A binder at this site has to grip a helical surface where greasy side chains lie among charged and polar ones, while also meeting the hydrogen-bonding needs of neighbouring strands. The target was a stress-response A/B barrel domain-containing protein from Kwoniella, possibly one domain of the full protein, and the binder was a nanobody. All structures and outcomes here were computed, and none was measured.

Target sequence: MTFHHTITFFLSSASLVPYLAQDMLSTIKTCIKPDGCPYIRSITSGVGRQVSSGSGDGVARVVFILGFENSDDLKYFVNEDSSHIMFKTRCETELGVMKVETTTFEDAVYQTARSLSVL

Starting nanobody: QVQLQESGGGLVQPGGSLTLSCAASGYTGDLLPSGWFRQAPGKENEGVAAISSSGSRTTYADSVKGRFTISRDNAKDTVYLRMNSLKPEDTAIYYCASYYYDESRYSDRSYWGQGTQVTVSS

In silico complex, binder last:
Amino acid sequence: MTFHHTITFFLSSASLVPYLAQDMLSTIKTCIKPDGCPYIRSITSGVGRQVSSGSGDGVARVVFILGFENSDDLKYFVNEDSSHIMFKTRCETELGVMKVETTTFEDAVYQTARSLSVL
Amino acid sequence: QVQLQESGGGLVQPGGSLTLSCAASGYTGDLLPSGWFRQAPGKENEGVAAISSSGSRTTYADSVKGRFTISRDNAKDTVYLRMNSLKPEDTAIYYCASYYYDESRYSDRSYWGQGTQVTVSS
Repeated sequence: MTFHHTITFFLSSASLVPYLAQDMLSTIKTCIKPDGCPYIRSITSGVGRQVSSGSGDGVARVVFILGFENSDDLKYFVNEDSSHIMFKTRCETELGVMKVETTTFEDAVYQTARSLSVL
Repeated sequence: QVQLQESGGGLVQPGGSLTLSCAASGYTGDLLPSGWFRQAPGKENEGVAAISSSGSRTTYADSVKGRFTISRDNAKDTVYLRMNSLKPEDTAIYYCASYYYDESRYSDRSYWGQGTQVTVSS
């Protein structure tokens, strides 16, 4: 079962987006276990802008979805991977991140409402 | 609440050494991954070093690699930054940070100390 960890970065200016995205992708390349093995199985990323002409919303959004084989690998990412922890430190400082939102979900798909009504 | 207190800053000549300490207090229940960052006069903040919650993994900014060493003593809830071969460019206020990932809310929290001044001047 695959665990997905979604990270949304909120930036005060779109000009910061290339620097954050490059730093995150470079960081992921160095995320390895002590045995030298990579453990992040998939990366999906994108840039979202709410309104290009919206005067009250200059907040740029960068989204990353990281795939892990299990929850222990996610725990390693957040607690033990010093490349990731250093990236967090840069987010608080030179990368200019205003806010971070995270969500974790599993691969499982539930159709409980439709399934229960048929059965 | 986690509270962090930095200490060990001071005035040192170029080429000198200092060791900074970051003592954690308050209730946490867990050892937290930690980092150091610095703010130099007239410059943006810069991440310096990071250490895993167990202490087994470390990462450094290129500007300090080979000169600085981050470590921790989890029995004392303390993170250290040993700084050798100090340069005037290392003059800054140094802050420690700790990061808590709340699994129940799927959210990150950051805790910072108030900083300790390091001045490298002849």

Residues are numbered sequentially along each chain, without an antibody numbering scheme. Substitutions always refer to the nanobody. Each mutant was built on, and compared with, the best design so far, called the incumbent.

## Y106G

In CDR3, Y106 rested against target strand residue T104 and hydrogen-bonded through its backbone to target T102. The glycine mutant ranked higher and became the incumbent. The backbone bond survived, and binder S107 gained its own to T102. Removing the ring probably let the loop settle along the strand.

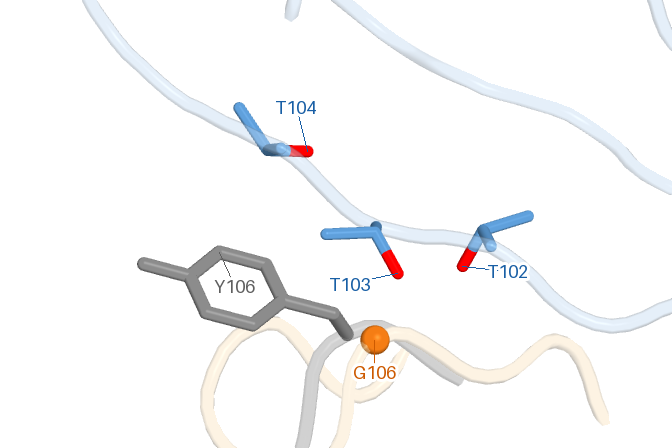
Y106G beside target T102, T103 and T104, with the old side chain gray, the new one orange and target residues blue. In every panel, a dashed line is a polar contact in that particular model; some don't hold up in repeat predictions, and the text doesn't count them.

## Y99R

Y99 of CDR3 lay against target I85, K88 and E92 and hydrogen-bonded to T89. Arginine was predicted to diminish binding sharply, and no reliable complex emerged. A flexible cation probably could not replace the ring's broad surface, particularly beside the positive K88.

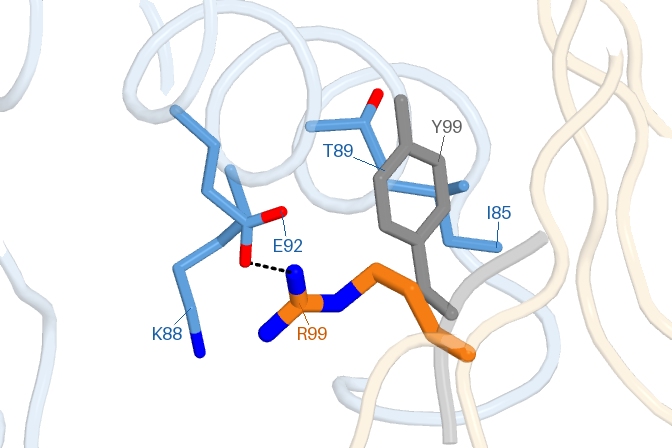
Y99R with target I85, K88, T89 and E92.

## G106R

G106 held target T102 through its backbone alone. With arginine there, the design ranked lower. R106 kept that bond and added one to the target T104 backbone, but binder S107 lost its bond to T102. A side chain here seemed to disturb the loop's fit.

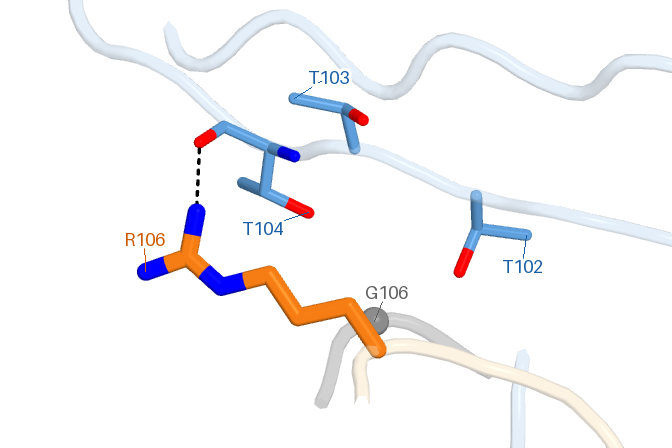
G106R near target T102, T103 and T104.

## P33N

P33 in CDR1 nestled against target N79 and I85. Asparagine was expected to hurt badly, leaving the binding mode uncertain. The loss of proline's compact nonpolar ring, or of its restraint on the loop, may have been responsible.

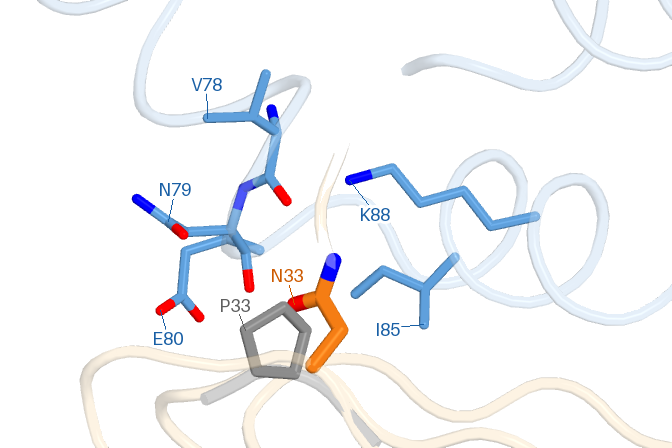
P33N, laid onto the earlier design's pose, with target N79 and I85.

## R57S + D108E

R57 in CDR2 only grazed target P34, Y76, E80 and S82, while D108 in CDR3 formed a salt bridge with target K88. The pair was predicted to boost binding, and both substitutions were carried forward.

S57 hydrogen-bonded to target S82. The longer E108 kept the salt bridge, reached target V78 and bonded through its backbone to T102. Binder G106 shifted its bonding from T102 to T104, and binder E103 settled against target K75, although the binder's S107 bond and its Y101 contact with target H5 were lost. Either substitution could have supplied the gain.

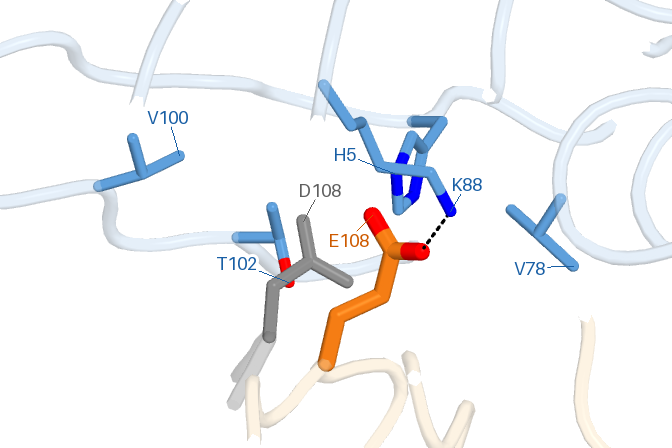
D108E with target V78, K88 and T102.

## P33V + S57N

P33 contacted target N79 and I85, and S57 bonded to target S82. This mutant ranked far lower and had no dependable placement. Valine preserved nonpolar character without the ring, so proline's shape may have mattered, but N57 could also have contributed.

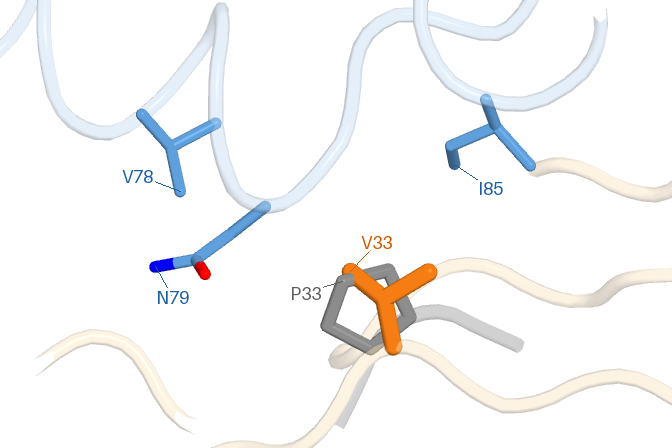
P33V near target V78, N79 and I85.

## G35H

G35 of CDR1 made only glancing contact with target T89. Histidine was expected to hurt severely. The complex could not be modelled with confidence, perhaps because there was no room for a ring between the nanobody and the helix.

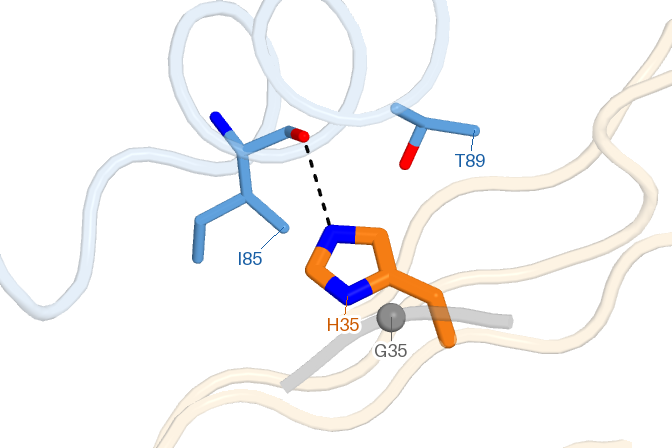
G35H facing target I85 and T89.

## P33I + I51L

P33 sat against target N79 and I85, and I51 in CDR2 just brushed I85. Predicted binding diminished greatly, with no convincing docked arrangement. I51L was never tested alone, but every mutant lacking P33 had fared similarly, which pointed to the proline.

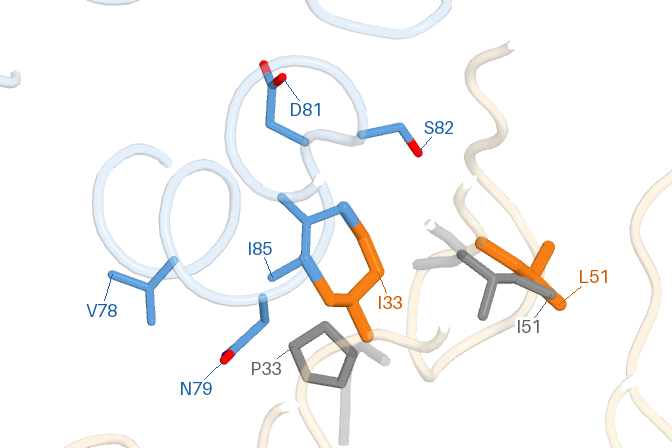
P33I + I51L with target N79, S82 and I85.

## E108N

E108 paired with target K88, touched V78 and made a backbone bond to T102. The asparagine mutant ranked below the incumbent. N108 gave up these interactions and merely skimmed T102, while binder Y99 lost its packing against target T89. The shorter, neutral side chain probably lacked both the reach and the charge that suited this spot.

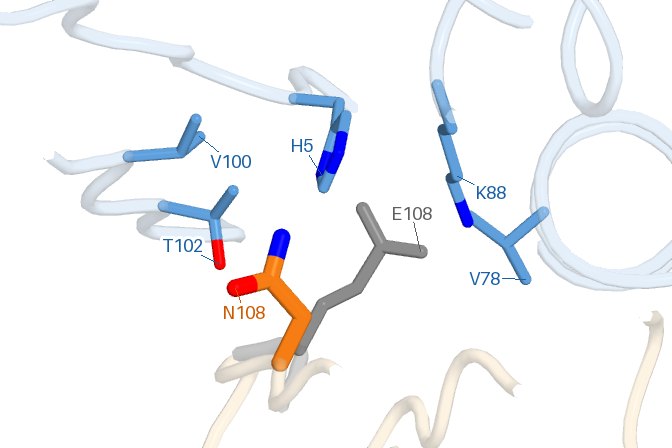
E108N with target V78, K88 and T102.

## S107Y + E108D

S107 in CDR3 now scarcely met target T102, whereas E108 engaged target V78, K88 and T102. Together, the substitutions were expected to hurt. Y107 leaned on target E101, and D108 retained only the salt bridge. Binder G106 traded backbone pairing with target T103 and T104 for a bond to T102. Charge alone thus seemed insufficient, though the shorter acid and the added ring could not be judged separately.

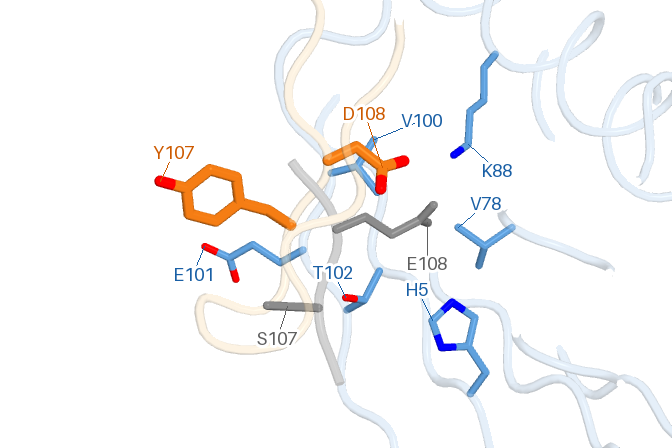
S107Y + E108D with target V78, K88, E101 and T102.

## G106Y

G106 paired backbone to backbone with target T103 and T104. Restoring the original tyrosine was predicted to diminish binding. Y106 again lay on T104 and bonded to T102, but the pairing disappeared, as did binder E108's contacts with target V78 and T102. A new bond from binder W112 to target E92 did not compensate. As with arginine, bulk appeared to impede the loop's approach.

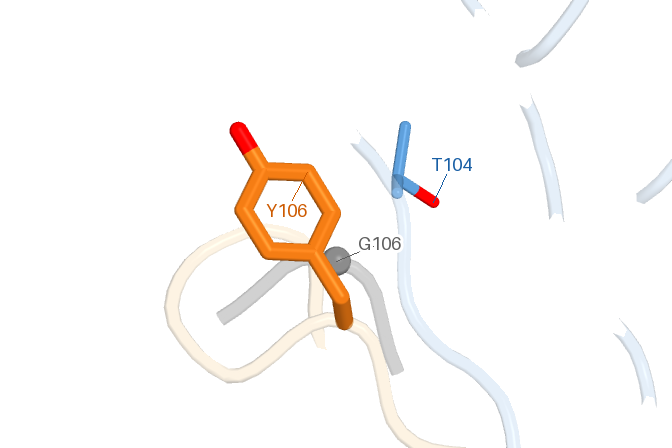
G106Y beside target T104.

## A50E

A50 in CDR2 fitted against target I85 and M86. Glutamate ranked far lower and yielded no trustworthy complex. It probably forced a larger, charged group into a snug hydrophobic patch.

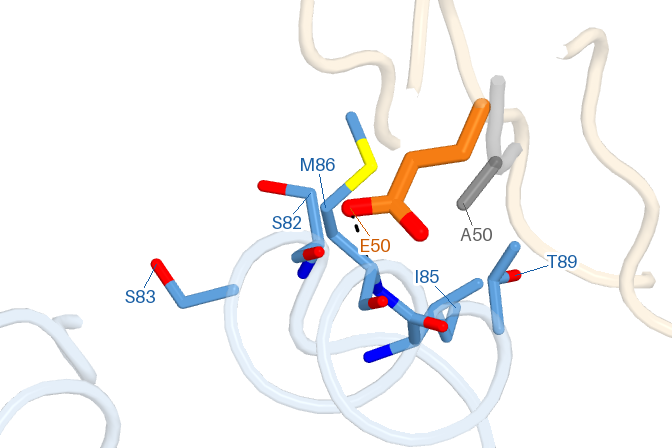
A50E facing target I85 and M86.

## S107L

S107 had only a marginal contact with target T102. Leucine was expected to hurt. L107 made no better contact, and although binder G106 gained a bond to T102, binder F37 lost its packing and Y99 its hydrogen bonds at target T89. The local contacts did not explain these distant losses.

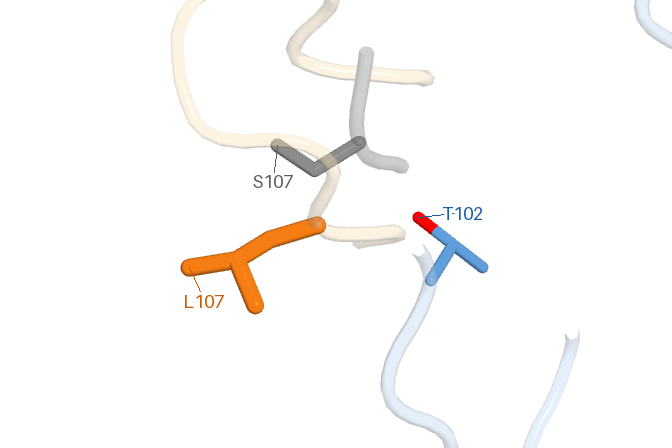
S107L beside target T102.

## R105T

R105 in CDR3 made little contact beyond a light touch on target T103. The threonine mutant ranked higher and replaced the incumbent. T105 bonded through its backbone to T103, and binder S57 gained a bond to the target S82 backbone. Binder G106 moved its bonding from target T104 to T102, and E108 left target V78. The shorter residue may have seated the loop better, although the contacts showed both gains and losses.

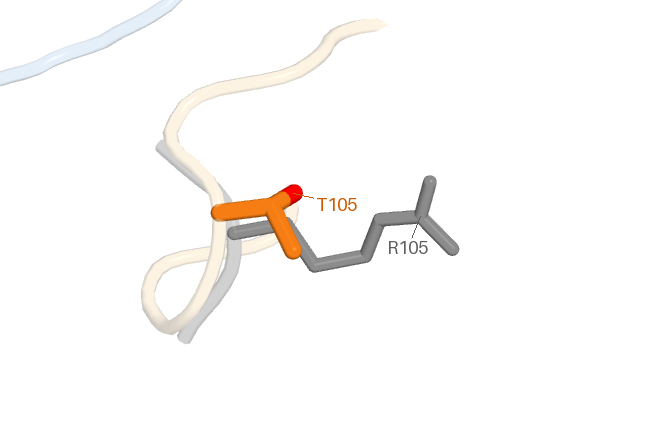
R105T, with no target residue close enough to be drawn.

## E103D

Binder E103 in CDR3 lay along target K75 and formed a salt bridge with it. Aspartate left the ranking essentially unchanged and was not adopted. D103 kept the bridge without the packing, suggesting that side-chain length mattered little here.

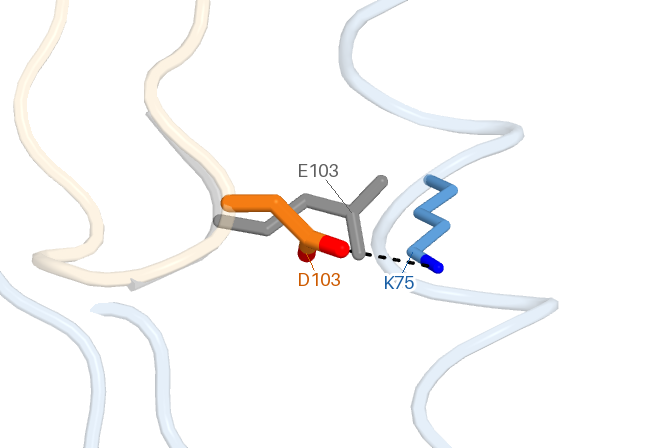
E103D with target K75.

## S53A + E103D

S53 in CDR2 paired with the target N79 backbone and hydrogen-bonded to E80, while E103 engaged target K75. Predicted binding stayed about level, so the incumbent remained. A53 kept the backbone pairing and traded the E80 bond for packing against N79, D103 kept the salt bridge, and binder S57 lost its bond to the target S82 backbone. These changes apparently balanced out.

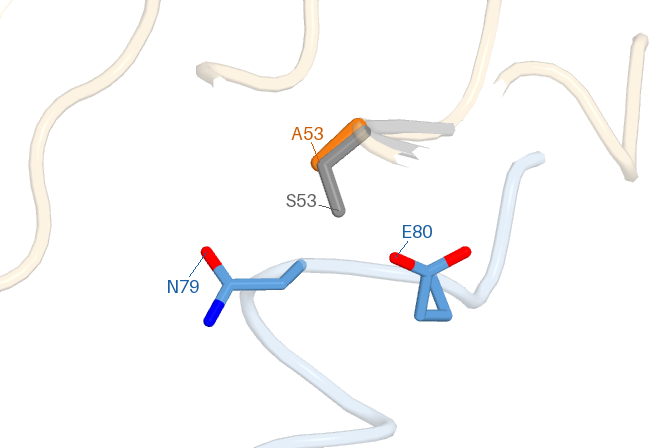
S53A beside target N79 and E80.

## S53A

This mutant altered only S53, the partner of target N79 and E80. It ranked about even with the incumbent and was not retained. The contacts of A53 and S57 changed as in the double mutant. The hydroxyl was probably dispensable because binder S52 and S54 also bonded to E80.

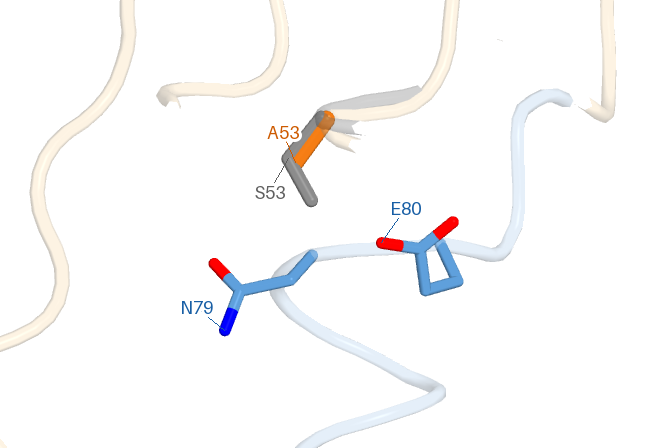
S53A alone, with target N79 and E80.

## What the predictions favor

The best design carried R57S + R105T + Y106G + D108E. It ranked far higher than the starting nanobody, and its interface was modelled with confidence.

Final nanobody: QVQLQESGGGLVQPGGSLTLSCAASGYTGDLLPSGWFRQAPGKENEGVAAISSSGSSTTYADSVKGRFTISRDNAKDTVYLRMNSLKPEDTAIYYCASYYYDESTGSERSYWGQGTQVTVSS

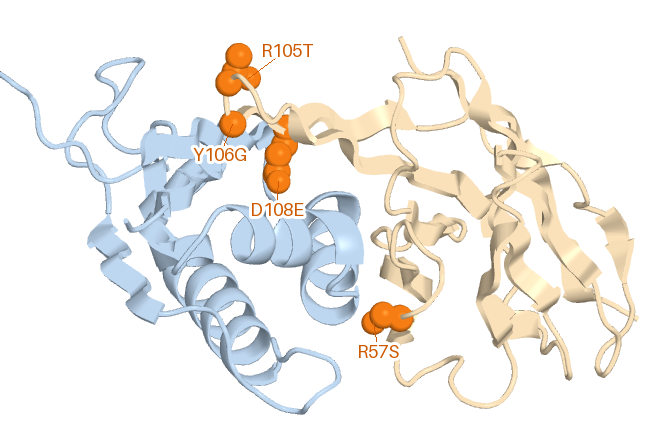
The final complex, with the target pale blue, the nanobody pale orange and side chains that differ from the start as orange spheres.

On the helical surface around target I85, M86 and T89, the predictions favored close-fitting residues: proline at binder position 33, glycine at 35, alanine at 50 and tyrosine at 99. Framework F37, N45, G47 and W112 extended this contact toward target E92, T93 and E94, but were not varied. In CDR2, small polar residues at 52, 54, 57 and 59 bonded to target E80 and S82, while position 53 accepted serine or alanine.

Along the target strand from T102 to T104, the predictions favored backbone hydrogen bonds from a slim CDR3, with threonine at 105, glycine at 106 and serine at 107. Acids faced the target's lysines, with glutamate preferred at binder 108 for K88 and either acid serving at binder 103 for K75. The changes to avoid were replacing P33 or Y99, putting bulk or charge against the helix at 35 or 50, removing the acid at 108, and adding large side chains at 106 or 107.